# Editing a nanobody against a SEC-C domain-containing protein

A phenylalanine on a helix is the landmark of this site on the target, a SEC-C domain-containing protein. The starting nanobody gathers side chains from all three CDR loops around it and also reaches onto the target's strands.

Target sequence: MKEANLCPCGSGKMYAQCCELYHKNYNAPTCETLMRSRYSAFVFGLIDYLYETTHPSHRTKKLKEEITFTCKGLAWTKLEVLETWQGGENDKVGKVSFRASYVQDGHEGLHGEHSRFKRYGKAWMYVDGEVKGE

Starting nanobody: QVQLQESGGGLVQAGGSLRLSCAASGSISDNVYTGWYRQAPGKQRELVAHSIFDRLIAYADSVKGRFTISRDNAKNTVYLQMNSLKPEDTAVYYCNAQDSDYDGKRSTYWGQGTQVTVSS

Backbone model:
Amino acid sequence: MKEANLCPCGSGKMYAQCCELYHKNYNAPTCETLMRSRYSAFVFGLIDYLYETTHPSHRTKKLKEEITFTCKGLAWTKLEVLETWQGGENDKVGKVSFRASYVQDGHEGLHGEHSRFKRYGKAWMYVDGEVKGE
Amino acid sequence: QVQLQESGGGLVQAGGSLRLSCAASGSISDNVYTGWYRQAPGKQRELVAHSIFDRLIAYADSVKGRFTISRDNAKNTVYLQMNSLKPEDTAVYYCNAQDSDYDGKRSTYWGQGTQVTVSS
């Protein structure tokens, strides 16, 4: 089915014309685009992309371990972007609210987050997020 | 070697509350995955709640709205607050933790369990 090549981020585009571009070039132009590309990176296990797009001020010593578990210990099944605040091509900061569905060892979960993004140089970077219990 | 020690179980009347604690010894720092499971007599062990990085939190449908998982990072302790208890919640409750080493391999640890009995 053609759906197998759709980008996991839920944009409706094929992966090759969506998040793959950012996975190759590390150049997501907005914080929403970065967030969608990071979700797809979790789905595909692109650990280096996730590490390198985390703002250096928030790269904890356990970060790669956490990324690895999130990629390999979970199955992400759906992303819903809810709202954005700033984070456009001309902005220096931004926020994205989203919900992501997952399965861990056969158990369904739903993760909600208000995520903060900042530029580091020209690149958008994930900083941290406030978890939304729902 | 990591050890998990549950506490806080006991006998409680229906409608009552208990708080279970799970204290970790050894090197289970950061608690990549922590969870509570339960096993009633004659049944398979089932997930009650999990917390992954203290960020990805999920509950079994049967306990949603009544149970809350939380943790105290300074004490390396995980809690399960159980409110509005029902006789169906009677079980041995087990703490579970998982770590991921630097190579991405997982280690899984289980406590010995604490009995919770809810009388009607």

All structures and outcomes here are computed, and none is measured. Numbering runs sequentially along each chain, without an antibody scheme. Every edit is in the binder, and each candidate is compared with the baseline, the best design so far.

## I52V

What happens when I52 in CDR2 loses a carbon?

Prediction: I52V ranks far worse. The isoleucine rests against target F69, while the valine candidate has no reliable pose. The shorter side chain may leave a gap beside the ring.

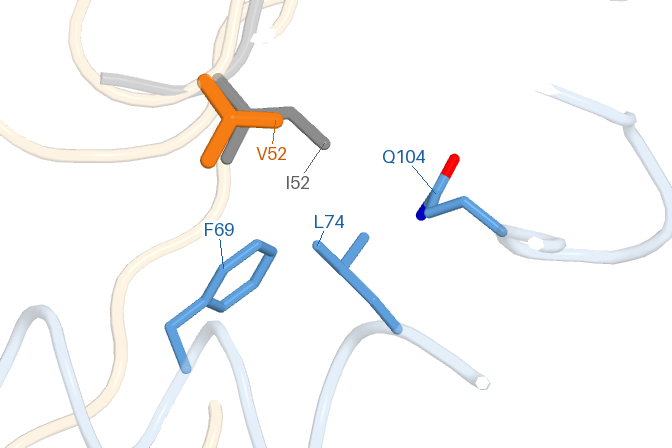
I52V near target F69, L74 and Q104, with the old side chain gray, the new one orange and target residues blue. Each close-up shows one of several predicted models, with close polar atoms joined by dashes; a bond that most other predictions lack is treated as absent in the text.

## Y33P

How does proline fare in place of Y33 in CDR1?

Prediction: Y33P is expected to weaken binding greatly. The tyrosine lies against target F69 and Q104, and without it the model cannot place the binder confidently. Proline removes the aromatic ring and constrains the backbone.

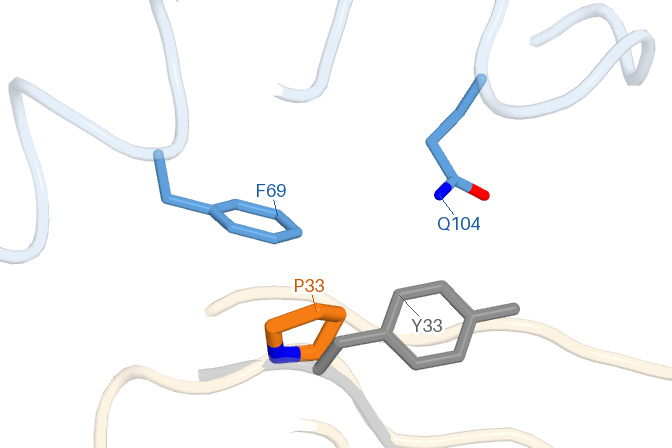
Y33P laid onto the earlier pose, beside target F69 and Q104.

## Y33H

What about histidine at that position?

Prediction: Y33H also ranks far worse, and its pose is uncertain. Histidine is aromatic but smaller and more polar, so it may cover target F69 and Q104 less well than tyrosine.

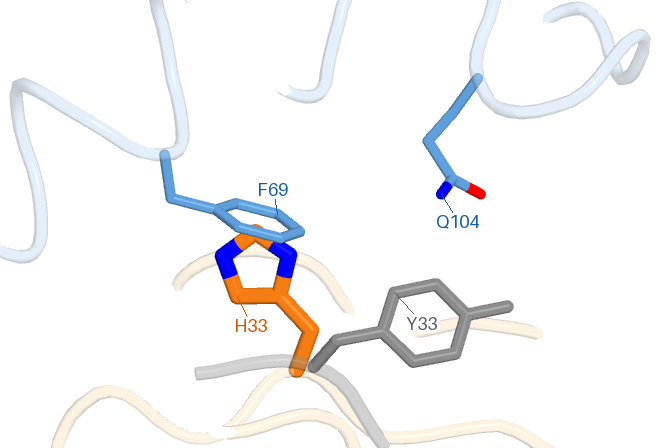
Y33H laid onto the earlier pose, with target F69 and Q104.

## L56R, S100T and G104S

What follows from L56R in CDR2 with S100T and G104S in CDR3?

Prediction: The combination is expected to diminish binding sharply. L56 sits against target W76, Y102 and H111, whereas S100 and G104 only graze target E65 and T68, respectively. No dependable pose remains. A charge among those rings is a plausible cause, but no edit is isolated.

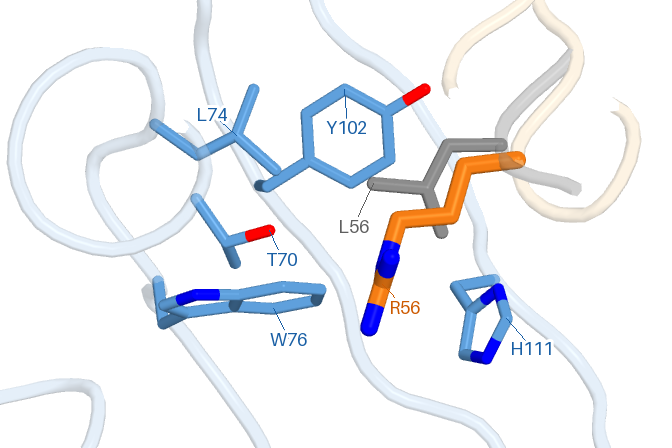
L56R among target T70, L74, W76, Y102 and H111.

## Y33W

How does a larger ring do at position 33?

Prediction: Y33W ranks far worse, with no settled binding position. Since proline, histidine and tryptophan all fare badly, the space beside target F69 and Q104 seems to suit tyrosine's particular shape, or perhaps its hydroxyl.

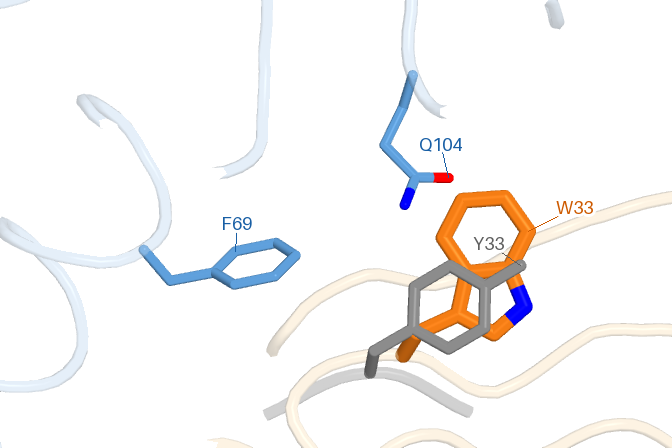
Y33W next to target F69 and Q104.

## D30G, L56Q and R106N

What comes of combining D30G, L56Q and R106N, one in each CDR?

Prediction: This candidate ranks far worse and cannot be placed reliably. It replaces D30, which forms a salt bridge with target K62, L56, which meets the aromatic patch, and R106, which leans on target F69. Position 56 again turns polar, though any of the edits could be responsible.

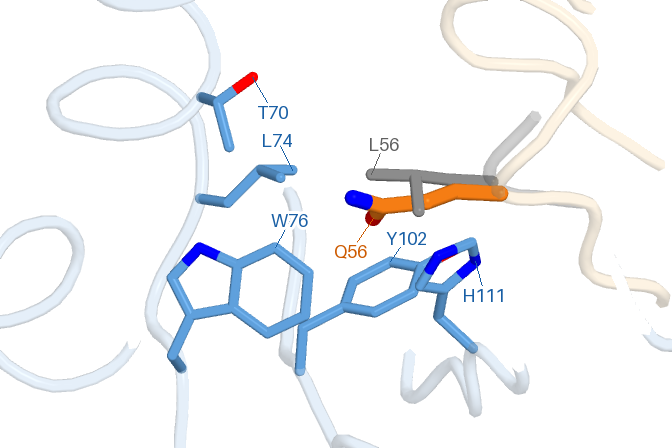
L56Q laid onto the earlier pose, among target T70, L74, W76, Y102 and H111.

## R106K

Does it matter which positive residue occupies position 106 in CDR3?

Prediction: R106K ranks about level with the baseline. The arginine's packing against target F69 gives way to a lysine salt bridge with target D105, apparently an even trade. The edit is not kept.

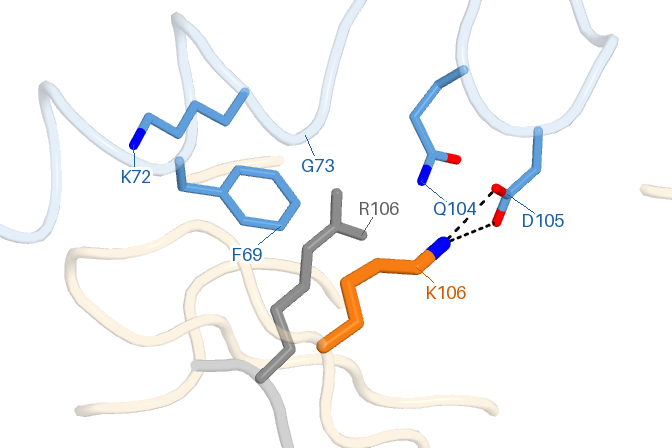
R106K near target F69, K72, G73, Q104 and D105.

## I57W

What does tryptophan do at position 57 in CDR2?

Prediction: I57W is expected to weaken binding. The isoleucine only brushes target Y102 and L110. Tryptophan reaches target V131, but binder R55 loses its hydrogen bond to the backbone of target G129, suggesting that the bulk disturbs a useful neighbor.

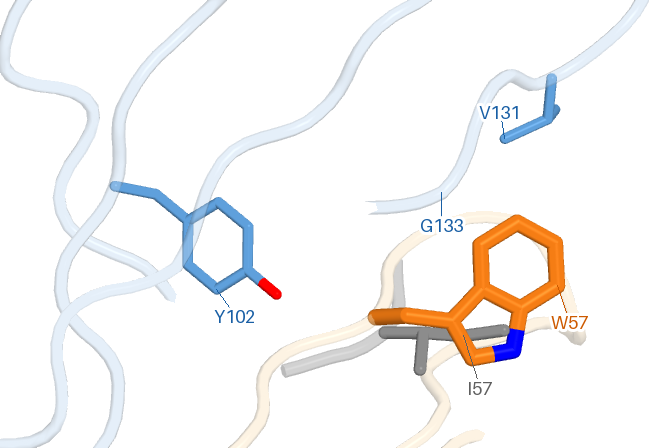
I57W beside target Y102, V131 and G133.

## R55W, I57L and G104H

How do R55W and I57L in CDR2 fare with G104H in CDR3?

Prediction: Together they rank far worse, leaving the pose unresolved. R55 forms a salt bridge with target E113, hydrogen-bonds to target H111, Y126 and G129, and lies against target V131. Tryptophan cannot reproduce that polar network. I57 and G104 make only marginal contact, so R55W is the likeliest cause, though it is not tested alone.

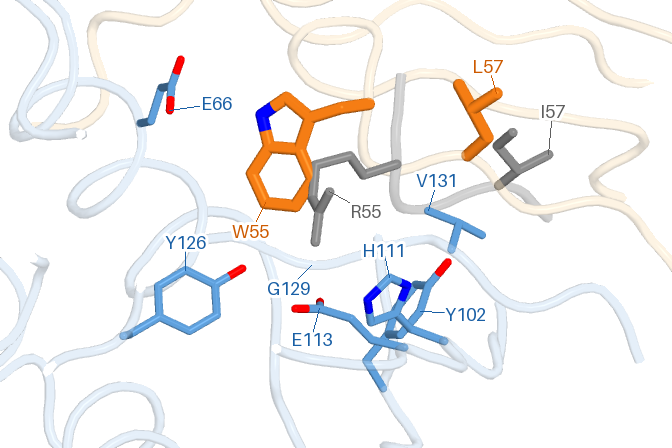
R55W and I57L with target E66, Y102, H111, E113, Y126, G129 and V131.

## S100V

What happens when S100 in CDR3 becomes valine?

Prediction: S100V is expected to strengthen binding greatly. Serine hardly reaches target E65, whereas valine nestles against target F69 and K72, probably because it suits the ring and the lysine's hydrocarbon stem.

Nearby, binder Q98 gains packing on target F69 and a hydrogen bond to target Q104, and binder Y102 meets target I47, while R106 leaves target F69. S100V joins the baseline.

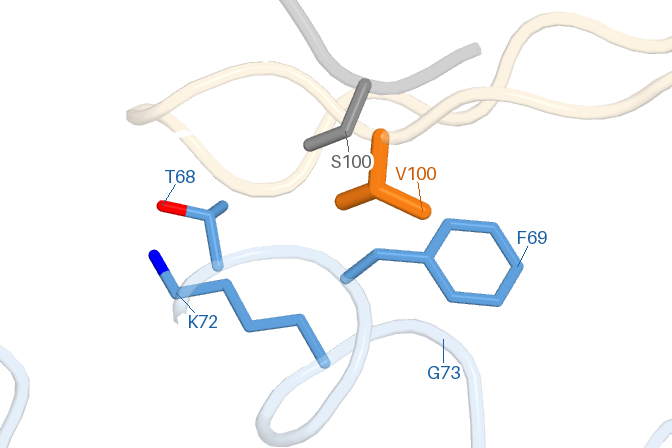
S100V with target T68, F69, K72 and G73, the old binder laid onto the new pose.

## D30Y, F53Y and L56V

What is the effect of D30Y in CDR1 with F53Y and L56V in CDR2?

Prediction: The candidate ranks far worse, and the binder adopts a different pose. Position 30 trades its salt bridge with target K62 for contact with target N5 and L6. Position 53 leaves target E66 and F69 for N5, L6, P8, V43 and F44. V56 loses the aromatic patch and finds no lasting partner. Which edit drives the move is unclear.

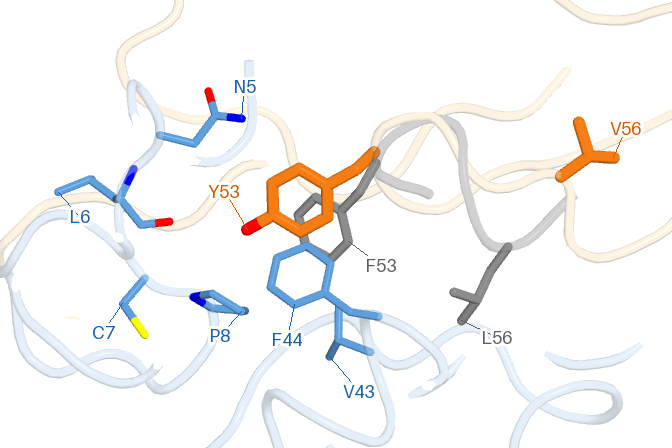
F53Y and L56V with target N5, L6, C7, P8, V43 and F44, the old binder laid onto the new pose.

## G104Y

How does tyrosine compare with glycine at position 104 in CDR3?

Prediction: G104Y ranks worse. Glycine just skims target K72, while tyrosine presses against target F69, K72 and G73. However, binder Q98 loses its contacts with target F69 and Q104, and binder Y102 leaves target I47. The ring seems to cost the loop more than it adds.

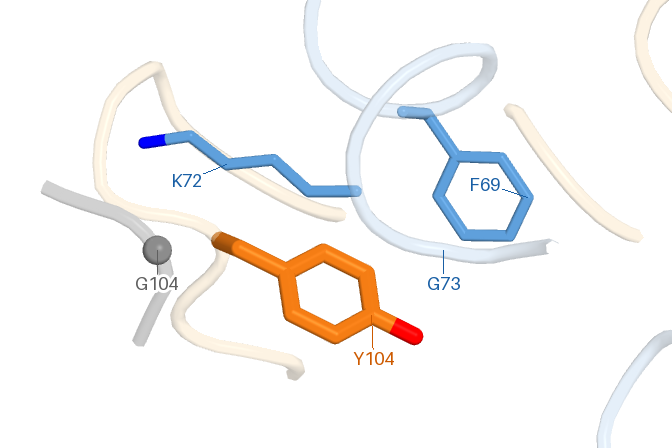
G104Y beside target F69, K72 and G73.

## D30S, L56M and Q98K

What results from D30S in CDR1, L56M in CDR2 and Q98K in CDR3?

Prediction: The trio is expected to boost binding. S30 gives up the salt bridge to target K62, while M56, flexible and still hydrophobic, stays against target W76, Y102 and H111. K98 drops the glutamine's contact with target F69, keeps the hydrogen bond to target Q104 and adds a salt bridge with target D105.

Binder I52 also reaches target Y102, and R106 hydrogen-bonds to the backbone of target K72, although R55 loses its backbone bond with target H111. The new charge pair may help, but no edit can be credited alone. All three enter the baseline.

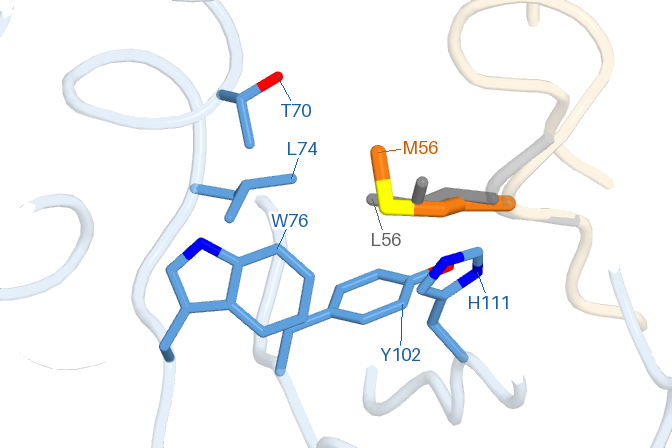
L56M among target T70, L74, W76, Y102 and H111.

## N31I, A58S and G104Y

How does G104Y do alongside N31I in CDR1 and A58S in CDR2?

Prediction: This set ranks worse. Position 31 has no steady contact before or after, and Y104 loses the glycine's faint touch on target K72. Position 58 still grazes target Y102, E108 and G109, and now L110.

The likelier cost lies elsewhere. Binder Y33 and V100 both leave target F69, and K98 loses its hydrogen bond to target Q104. New contacts from Y33 to target Q104, V100 to target E65 and S29 to target K62 apparently do not compensate.

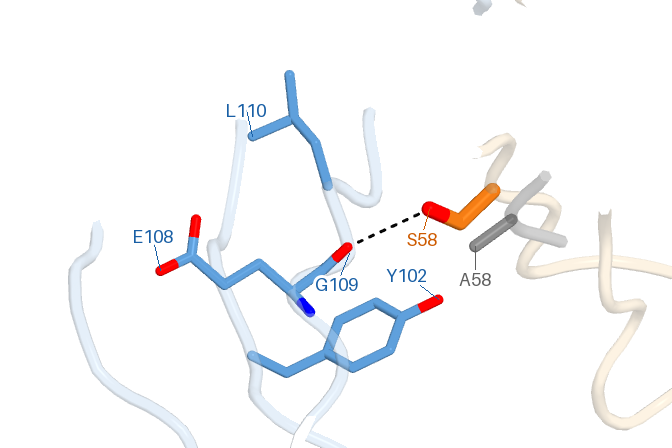
A58S near target Y102, E108, G109 and L110.

## S29D, N31I and A58S

What if N31I and A58S come with S29D in CDR1?

Prediction: These edits are expected to diminish binding greatly. Position 29 goes from brushing target K62 to a backbone hydrogen bond with it. I31 remains without a partner, and S58 makes only light contact.

Again Y33 and V100 leave target F69 for Q104 and E65, and K98 loses its bond to target Q104. The recurrence points to N31I, A58S or both, but the contacts do not explain the steeper drop.

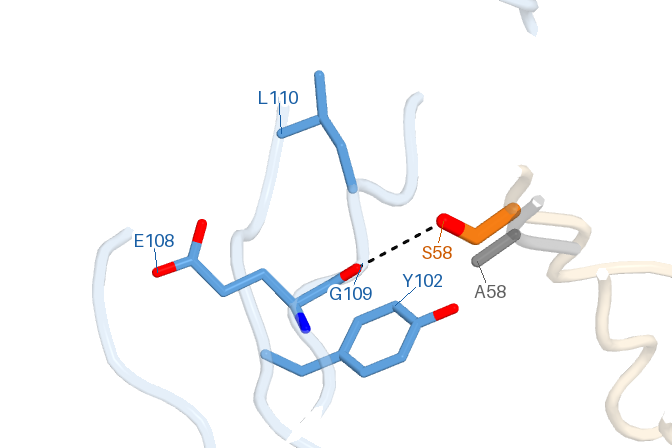
A58S beside target Y102, E108, G109 and L110.

## R55M, M56F and I57Y

What do the neighboring CDR2 edits R55M, M56F and I57Y do together?

Prediction: They rank far worse. M55 makes a backbone hydrogen bond with target H111 but loses the arginine's contacts with target E113, G129 and V131. F56 retains the aromatic patch, and Y57 moves from the edge of target Y102 onto V131. Binder I52 swaps target Y102 for L74. Losing the arginine's polar contacts probably matters, although that edit is not isolated.

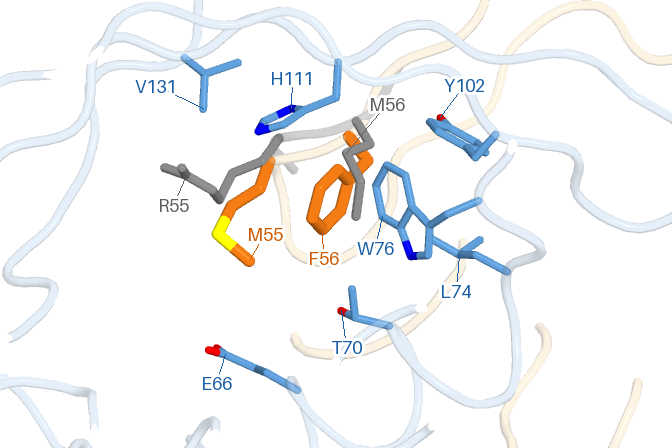
M56F and R55M with target E66, T70, L74, W76, Y102, H111 and V131.

## What the predictions favor

The best design carries D30S, L56M, Q98K and S100V. It ranks far better than the start, and its interface is modelled with confidence.

Final nanobody: QVQLQESGGGLVQAGGSLRLSCAASGSISSNVYTGWYRQAPGKQRELVAHSIFDRMIAYADSVKGRFTISRDNAKNTVYLQMNSLKPEDTAVYYCNAKDVDYDGKRSTYWGQGTQVTVSS

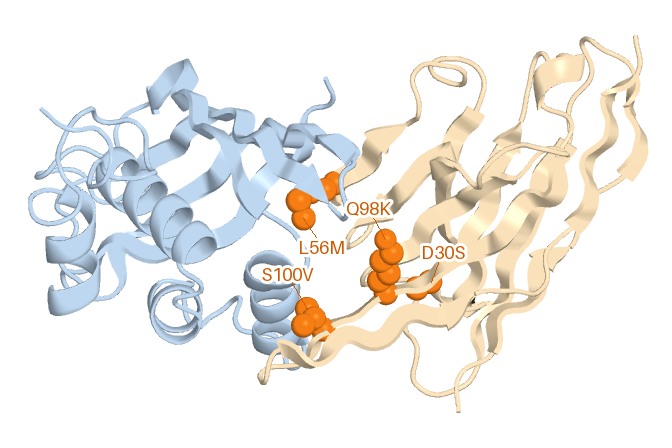
The whole final complex, with the target pale blue, the binder pale orange and side chains that differ from the start as orange spheres.

The predictions favor a close hydrophobic fit around target F69, supplied by binder V32, Y33, I52, F53 and V100. Single edits support tyrosine at 33, isoleucine at 52 and, as the clearest gain, valine at 100.

On the strands, target W76, Y102 and H111 appear to suit methionine or leucine at binder position 56, while binder H50 hydrogen-bonds to target Y102 and framework L47 rests on target H107. Positive side chains answer the acidic residues, with binder R55 facing target E113 and K98 facing target D105. The salt bridge to target K62 seems dispensable.

The predictions argue against tryptophan at 57 and tyrosine at 104, which add contacts at their neighbors' expense. Less certainly, since these edits come in groups, they discourage replacing R55, making position 56 polar, or pairing N31I with A58S.